Nanobody substitutions at a helical site on MerD

The target was MerD, a helix-turn-helix transcriptional regulator from Pseudomonadota.

Target sequence: MNAYTISRLAEDAGVSVHVVRDYVLRGLLHPARRTDSGYGIFDEQSLMRLRFVRTAFESGIGLDELARLCRALDADDGSDVIGCVERLLRQIAARQAALAVVETQLAGLTHCADEGHAHA

Starting nanobody: QVQLQESGGGLVQPGGSLRLSCAASGFTFRKYLEYWVRQAPEKGLEWVSTISDDGGSTYYADSVKGRFTVSRDNAKNTLYLQMNSLKPEDAAQYYCAKLDLKTFFMGIAYRGQGTQVTVSS

Computed backbone of the complex, before any changes:
């Protein structure tokens, strides 16, 4: 079982210590325990959680939505988890559809430039 | 105690159809999202489809949209996957899965032993 200081956790997840502290304040992350001195100690579940939140955020999902999911998971509230997941999956589908539109528009510019076609 | 048992797999020709079933026990099935994942040889798990607790919302991977339909019967604690227009790339071991709230971030989910779908000409 690995124990992580905040510095080691941040390093292994590829984020700054400031990001980890912000996530703790937002409820996106919690220490597994605290030392007698009061320092937070994180575990492997903390690392996997941090990686999930980071990947989702970097993919365009908002921290408020992720915090709601994390709070529902921490409370073991299956109904709230289902609601959060449904909203997140709809957002992902919408982003995929929007990206497809952008891709088509960009491809059109490349096609027009390559073949000398008139403006659409 | 959570048990998921997949069935309905088999050998089909390209363009064929199969209907997979997943019998669930040991938890309150109607309160949870259920999903299908699949695993081809030498590949990781691939998400296929998700269905909301009441069946009102369904979601699909791009690779299966328009060909697969997920449904559930909460009175029978059963999840279904109707697979039409099957392709060789759909060949895989198919698993139904339940999200485990306590182990969500570890990437651990309850699933059965799976059911094999084979597509060959």
């Amino acid at each position: 079982m690995n124990a992580y200081t905040i510095s080691r956790l941040a390093e292994d997840a590829g984020v700054s210590v400031h990001v980890v502290r912000d996530y703790v304040l937002r409820g996106l992350l919690h220490p597994a325990r605290r030392t007698d001195s009061g320092y937070g100690i994180f575990d492997e579940q903390s690392l996997m959680r941090l990686r999930f939140v980071r990947t989702a955020f970097e993919s365009g999902i908002g921290l408020d939505e992720l915090a709601r999911l994390c709070r529902a998971l921490d409370a073991d509230d299956g109904s709230d988890v289902i609601g959060c997941v449904e909203r997140l999956l709809r957002q992902i589908a919408a982003r995929q559809a929007a990206l497809a539109v952008v891709e088509t528009q960009l491809a059109g510019l490349t096609h027009c430039a390559d073949e000398g076609h008139a403006h659409a | 105690q959570v048990q998921l048992q997949e069935s309905g797999g088999g050998l089909v020709q390209p363009g064929g159809s199969l209907r997979l079933s997943c019998a669930a026990s040991g938890f309150t099935f109607r309160k949870y999202l259920e999903y299908w994942v699949r695993q081809a040889p030498e590949k990781g798990l691939e998400w296929v489809s998700t269905i909301s607790d009441d069946g009102g919302s369904t979601y699909y991977a791009d690779s299966v949209k328009g060909r697969f339909t997920v449904s559930r019967d909460n009175a029978k604690n059963t999840l279904y996957l109707q697979m039409n227009s099957l392709k060789p790339e759909d060949a895989a071991q198919y698993y139904c899965a339940k999200l485990d709230l306590k182990t969500f971030f570890m990437g651990i989910a309850y699933r059965g032993q799976g059911t094999q779908v084979t597509v060959s000409s």

The site was mostly helical. Target M48, F52, L69 and L73 formed a hydrophobic patch bordered by E44, Q45 and R49. Beyond a loop bearing D76, another helix presented nonpolar V81, I82, V85, L89 and A93 alongside E86, R90 and Q96. Numbering runs sequentially along each chain, without an antibody scheme. All structures were computed, and each verdict on binding was predicted from a modelled interface, not measured.

Trial 1. F105->E, in the nanobody's CDR3, was expected to reduce affinity. The phenylalanine had rested against target R49, F52 and L73, whereas the variant could not be placed reliably. A carboxylate probably suited this largely nonpolar patch poorly, even with an arginine nearby.

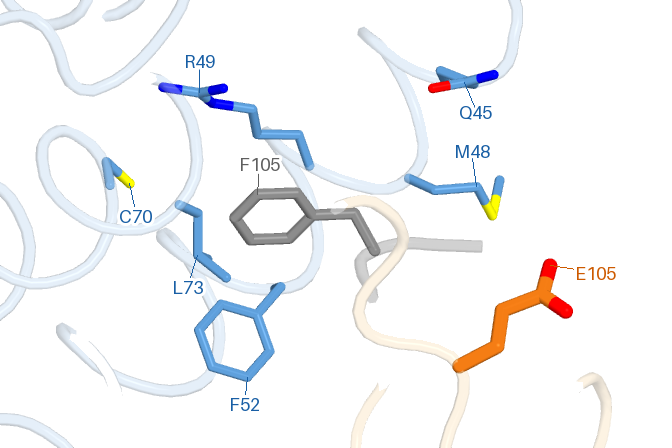
F105->E on the earlier pose, with the old side chain gray, the new one orange, and target residues including R49, F52 and L73 blue. Throughout, dashed lines are the polar contacts of just the one model drawn; some don't hold up in repeat predictions, and the text doesn't count them.

Trial 2. With F104->M, one position earlier in CDR3, predicted affinity fell. The ring had lain against target F52 and L73, and no dependable pose emerged with methionine. Methionine is hydrophobic too, but its flexible chain may have been a poor stand-in for a flat, rigid ring.

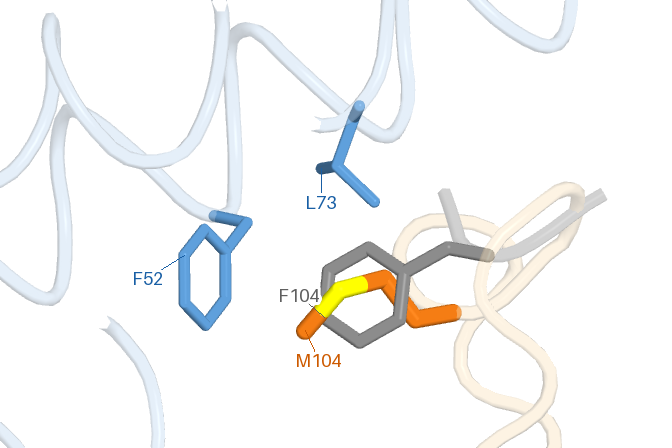
F104->M beside target F52 and L73.

Trial 3. F105->I gave a poorer predicted binder than the start. The ring's contacts with target R49, F52 and L73 gave way to an uncertain pose. Since isoleucine is uncharged and nonpolar, the position seemed to need more than hydrophobicity, perhaps reach or a broad face.

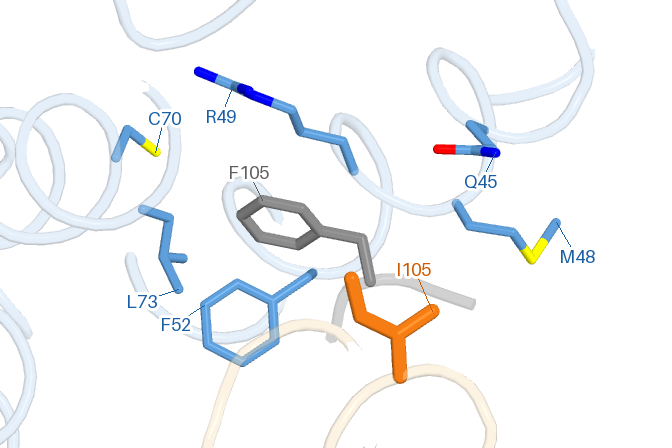
F105->I on the earlier pose, near target R49, F52 and L73.

Trial 4. F104->L was inferior to the start by the score. Phenylalanine had touched target F52 and L73, while the leucine variant had no trustworthy placement. Together with the methionine result, this suggested a preference for an aromatic side chain.

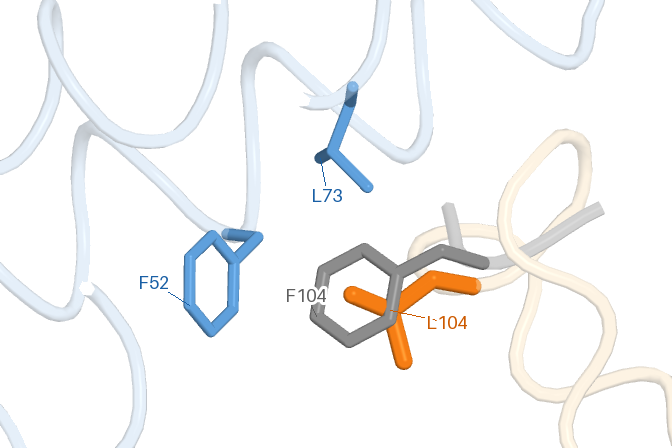
F104->L with target F52 and L73.

Trial 5. K31->E, in CDR1, left predicted affinity about the same. The lysine had only grazed target I82, and glutamate found no consistent partner. Indifference to a charge reversal suggested a peripheral position, and the substitution was not kept.

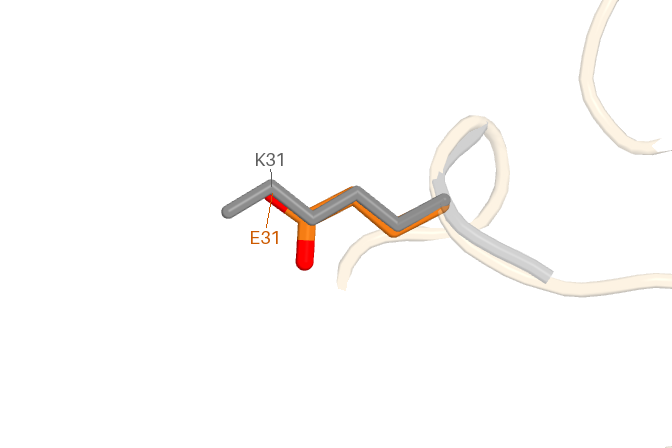
K31->E with the old binder laid onto the new pose and no target residue near enough to draw.

Trial 6. K31->R was level with the start by the score. The pose moved, and the lysine's faint touch on target I82 was replaced by no lasting contact. Neither charge appeared useful here, so the start remained the best design so far.

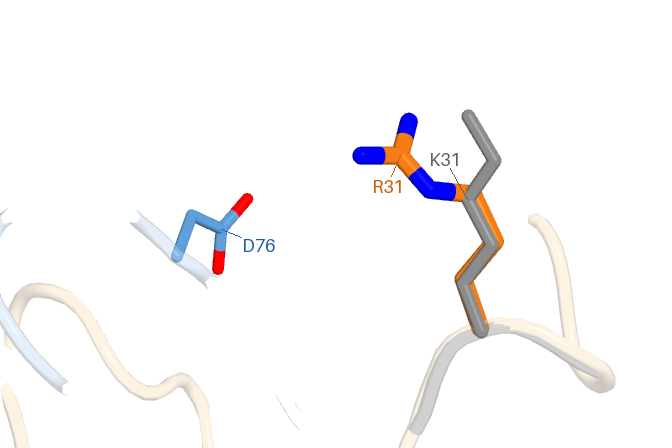
K31->R and target D76, with the old binder laid onto the new pose.

Trial 7. L101->T, in CDR3, was expected to leave affinity essentially unchanged. Leucine had contacted target L73, D76 and V81, while threonine retained L73 and hydrogen-bonded to D76. The polar bond may have offset the lost packing. Leucine stayed.

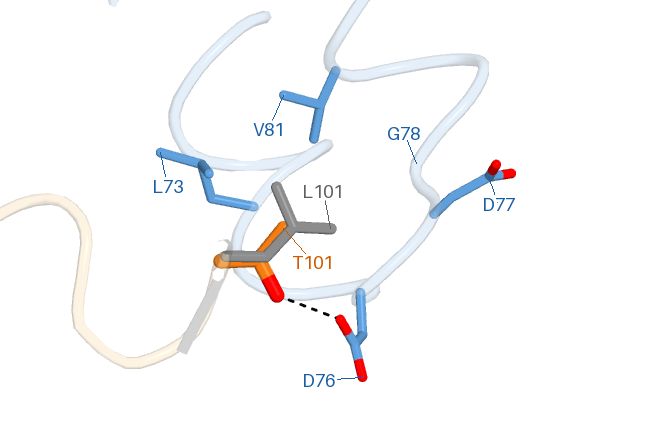
L101->T among target L73, D76 and V81.

Trial 8. L33->V, in CDR1, was expected to make a weaker binder. Leucine had reached target I82 and V85, but the valine variant's position on the target was unresolved. Valine is a carbon shorter and may have fallen short of that hydrophobic helix face.

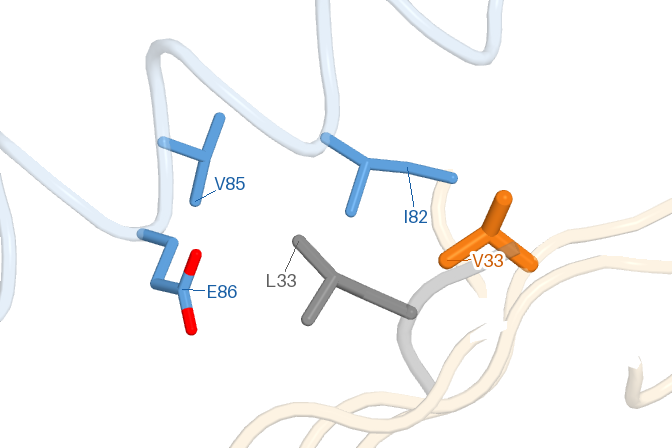
L33->V facing target I82, V85 and E86.

Trial 9. With T50->V, in CDR2, predicted affinity rose. Threonine had leaned on target L89; in a shifted pose, valine met I82 instead, and binder F104 lost its contact with target F52. Exchanging a hydroxyl for a methyl plausibly suited this nonpolar surface, though the movement made the cause hard to localize. This became the best design so far.

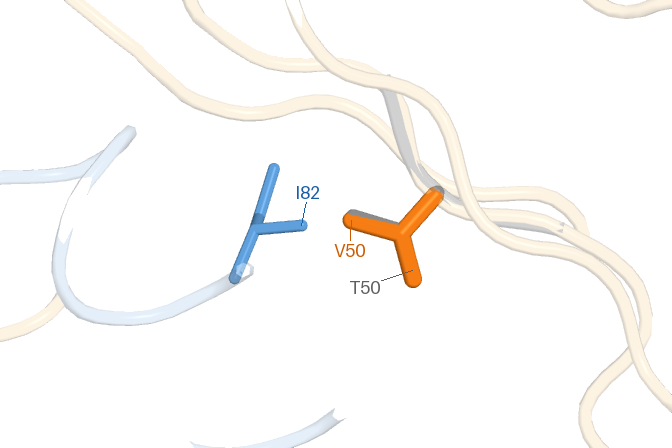
T50->V and target I82, with the old binder laid onto the new pose.

Trial 10. S57->Q, in CDR2, was comparable by the score to the V50 design. Serine had sat against target I82, whereas glutamine touched and hydrogen-bonded to target S79. Such a bond may gain little over bonding to water, and the substitution was not carried forward.

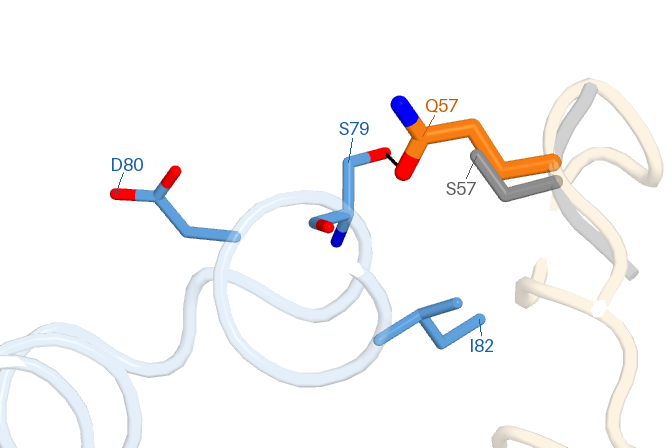
S57->Q near target S79, D80 and I82.

Trial 11. F104->L, now in the V50 design, was expected to reduce affinity sharply. The ring had still contacted target L73, and with leucine the model settled on no convincing pose. The phenylalanine apparently mattered even without its earlier contact with target F52.

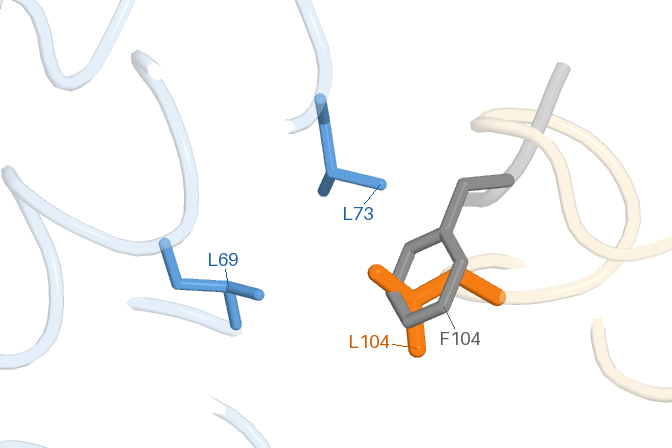
F104->L beside target L69 and L73.

Trial 12. F105->L gave a far poorer predicted binder than the best design so far. Phenylalanine had nestled among target M48, R49, F52 and L73, while the variant's placement was uncertain. Leucine probably could not span the same patch.

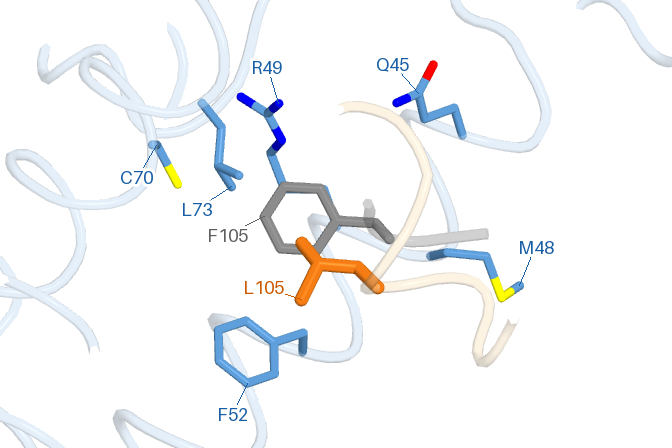
F105->L among target M48, R49, F52 and L73.

Trial 13. S57->F was expected to enhance affinity greatly. Where serine had met target I82, the ring lay across E86, L89 and R90 in a new pose. Binder L33 exchanged target G78 for V85 and binder D53 picked up target I82, while binder V50 and Y59 lost target I82 and E86, respectively. The gain probably came from covering L89 and the aliphatic stems of its charged neighbours, although the wider rearrangement may have contributed. The design with V50 and F57 was carried forward.

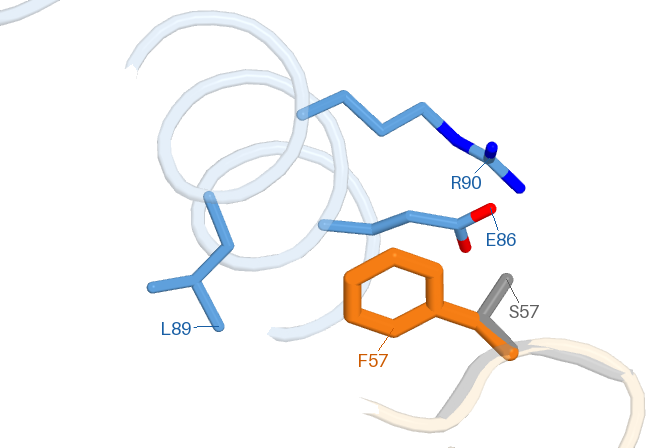
S57->F and target E86, L89 and R90, with the old binder laid onto the new pose.

Trial 14. With F105->Q, predicted affinity fell steeply from that of the new design. The ring's packing with target M48, R49, F52 and L73 gave way to a pose too uncertain to interpret. A polar amide was presumably a poor match for that surface.

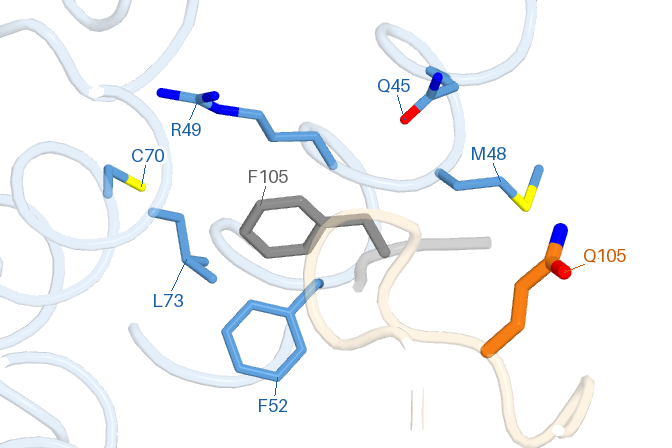
F105->Q on the earlier pose, near target M48, R49, F52 and L73.

Trial 15. F105->L, this time alongside V50 and F57, was far inferior by the score. Leucine kept the contact with target R49 but lost M48, F52 and L73. That supported the inference that the ring was needed to reach the hydrophobic part of the patch.

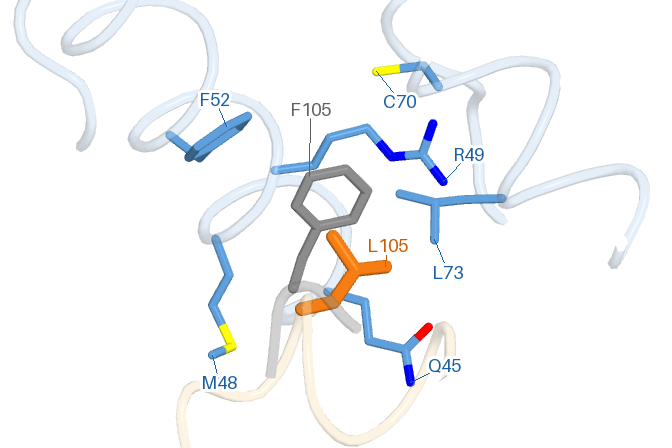
F105->L with target M48, R49, F52 and L73.

Trial 16. D53->S, in CDR2, was expected to make a stronger binder. Aspartate had rested on target I82, whereas serine hydrogen-bonded to target E86, with a backbone hydrogen bond as well. Binder Y32 gained target I82, and binder L33 and S52 gained E86, while binder F57 lost E86 and binder L101 lost target L73. The aspartate had been close to E86 in the starting model, so removing its negative charge plausibly let the loop approach the glutamate. S53 joined V50 and F57 in the best design so far.

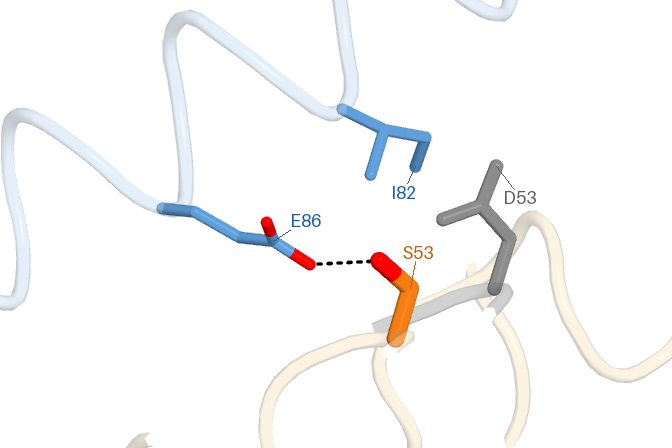
D53->S beside target I82 and E86.

Trial 17. Y32->W, in CDR1, gave about as good a predicted binder as its parent. Either ring lay against target I82, and binder L101 regained target L73. The larger indole seemed to find no extra surface to cover, and tyrosine was retained.

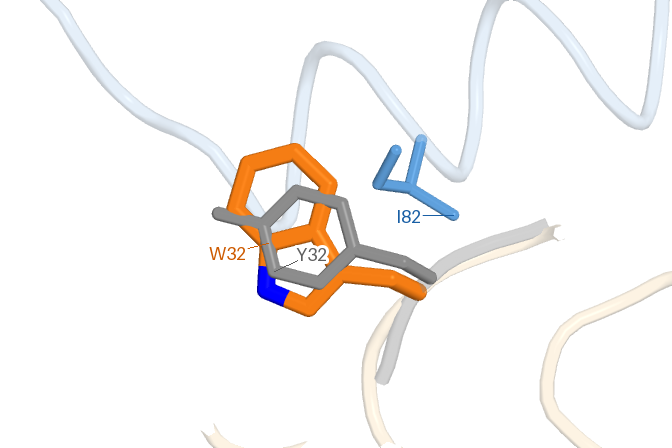
Y32->W next to target I82.

Trial 18. F57->Q was expected to make a much weaker binder. Phenylalanine had covered target L89, R90 and A93, while glutamine merely brushed S79 and I82 in an altered pose. Binder Y32 lost target I82 and binder L33 lost V85 and E86, although binder Y59 and L101 gained target E86 and L73, respectively. As in trial 10, glutamine sat near the start of the helix, suggesting that the ring had anchored CDR2 farther along it.

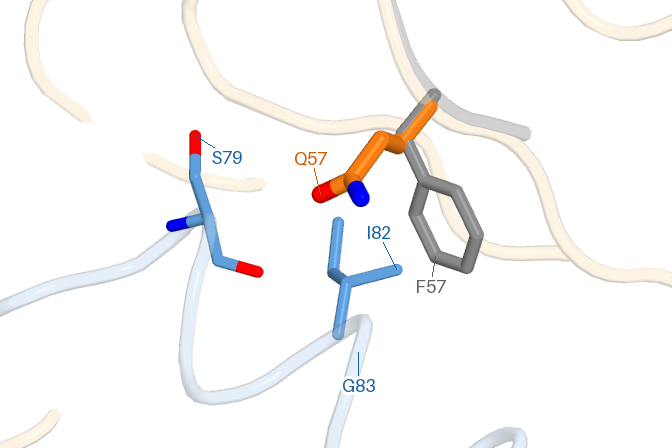
F57->Q and target S79, I82 and G83, with the old binder laid onto the new pose.

The best design overall came from trial 16 and carried T50->V + D53->S + S57->F. It was a far better predicted binder than the start, with a confidently modelled interface.

Final sequence: QVQLQESGGGLVQPGGSLRLSCAASGFTFRKYLEYWVRQAPEKGLEWVSVISSDGGFTYYADSVKGRFTVSRDNAKNTLYLQMNSLKPEDAAQYYCAKLDLKTFFMGIAYRGQGTQVTVSS

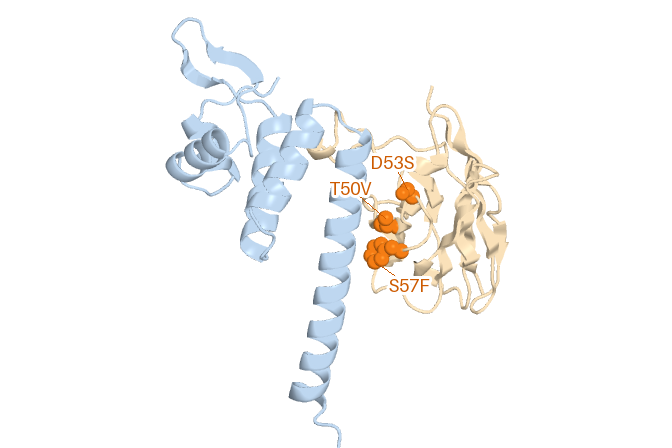
The final complex, with the target pale blue, the binder pale orange, and the side chains from T50->V + D53->S + S57->F as orange spheres.

For this target, the predictions favored aromatic anchors in both CDR3 and CDR2. In CDR3, F105 covered target M48, R49, F52 and L73, and F104 met target L69, L73 and V85. In CDR2, F57 lay over target L89, R90 and A93. The models also preferred leucine at binder position 33, against target I82, V85 and E86, and a small, neutral hydrogen-bond donor at 53, facing E86. Valine was favored over threonine at 50, although the final contacts did not explain why.

Binder positions 31, 32 and 101 tolerated the substitutions tried without benefit. Binder Y59 hydrogen-bonded to target Q96 and binder M106 rested on target E44, Q45 and M48, but neither was varied. The predictions argued against aliphatic replacements for F104 or F105, polar side chains at 57 or 105, a shorter side chain at 33, and a negative charge at 53 near target E86.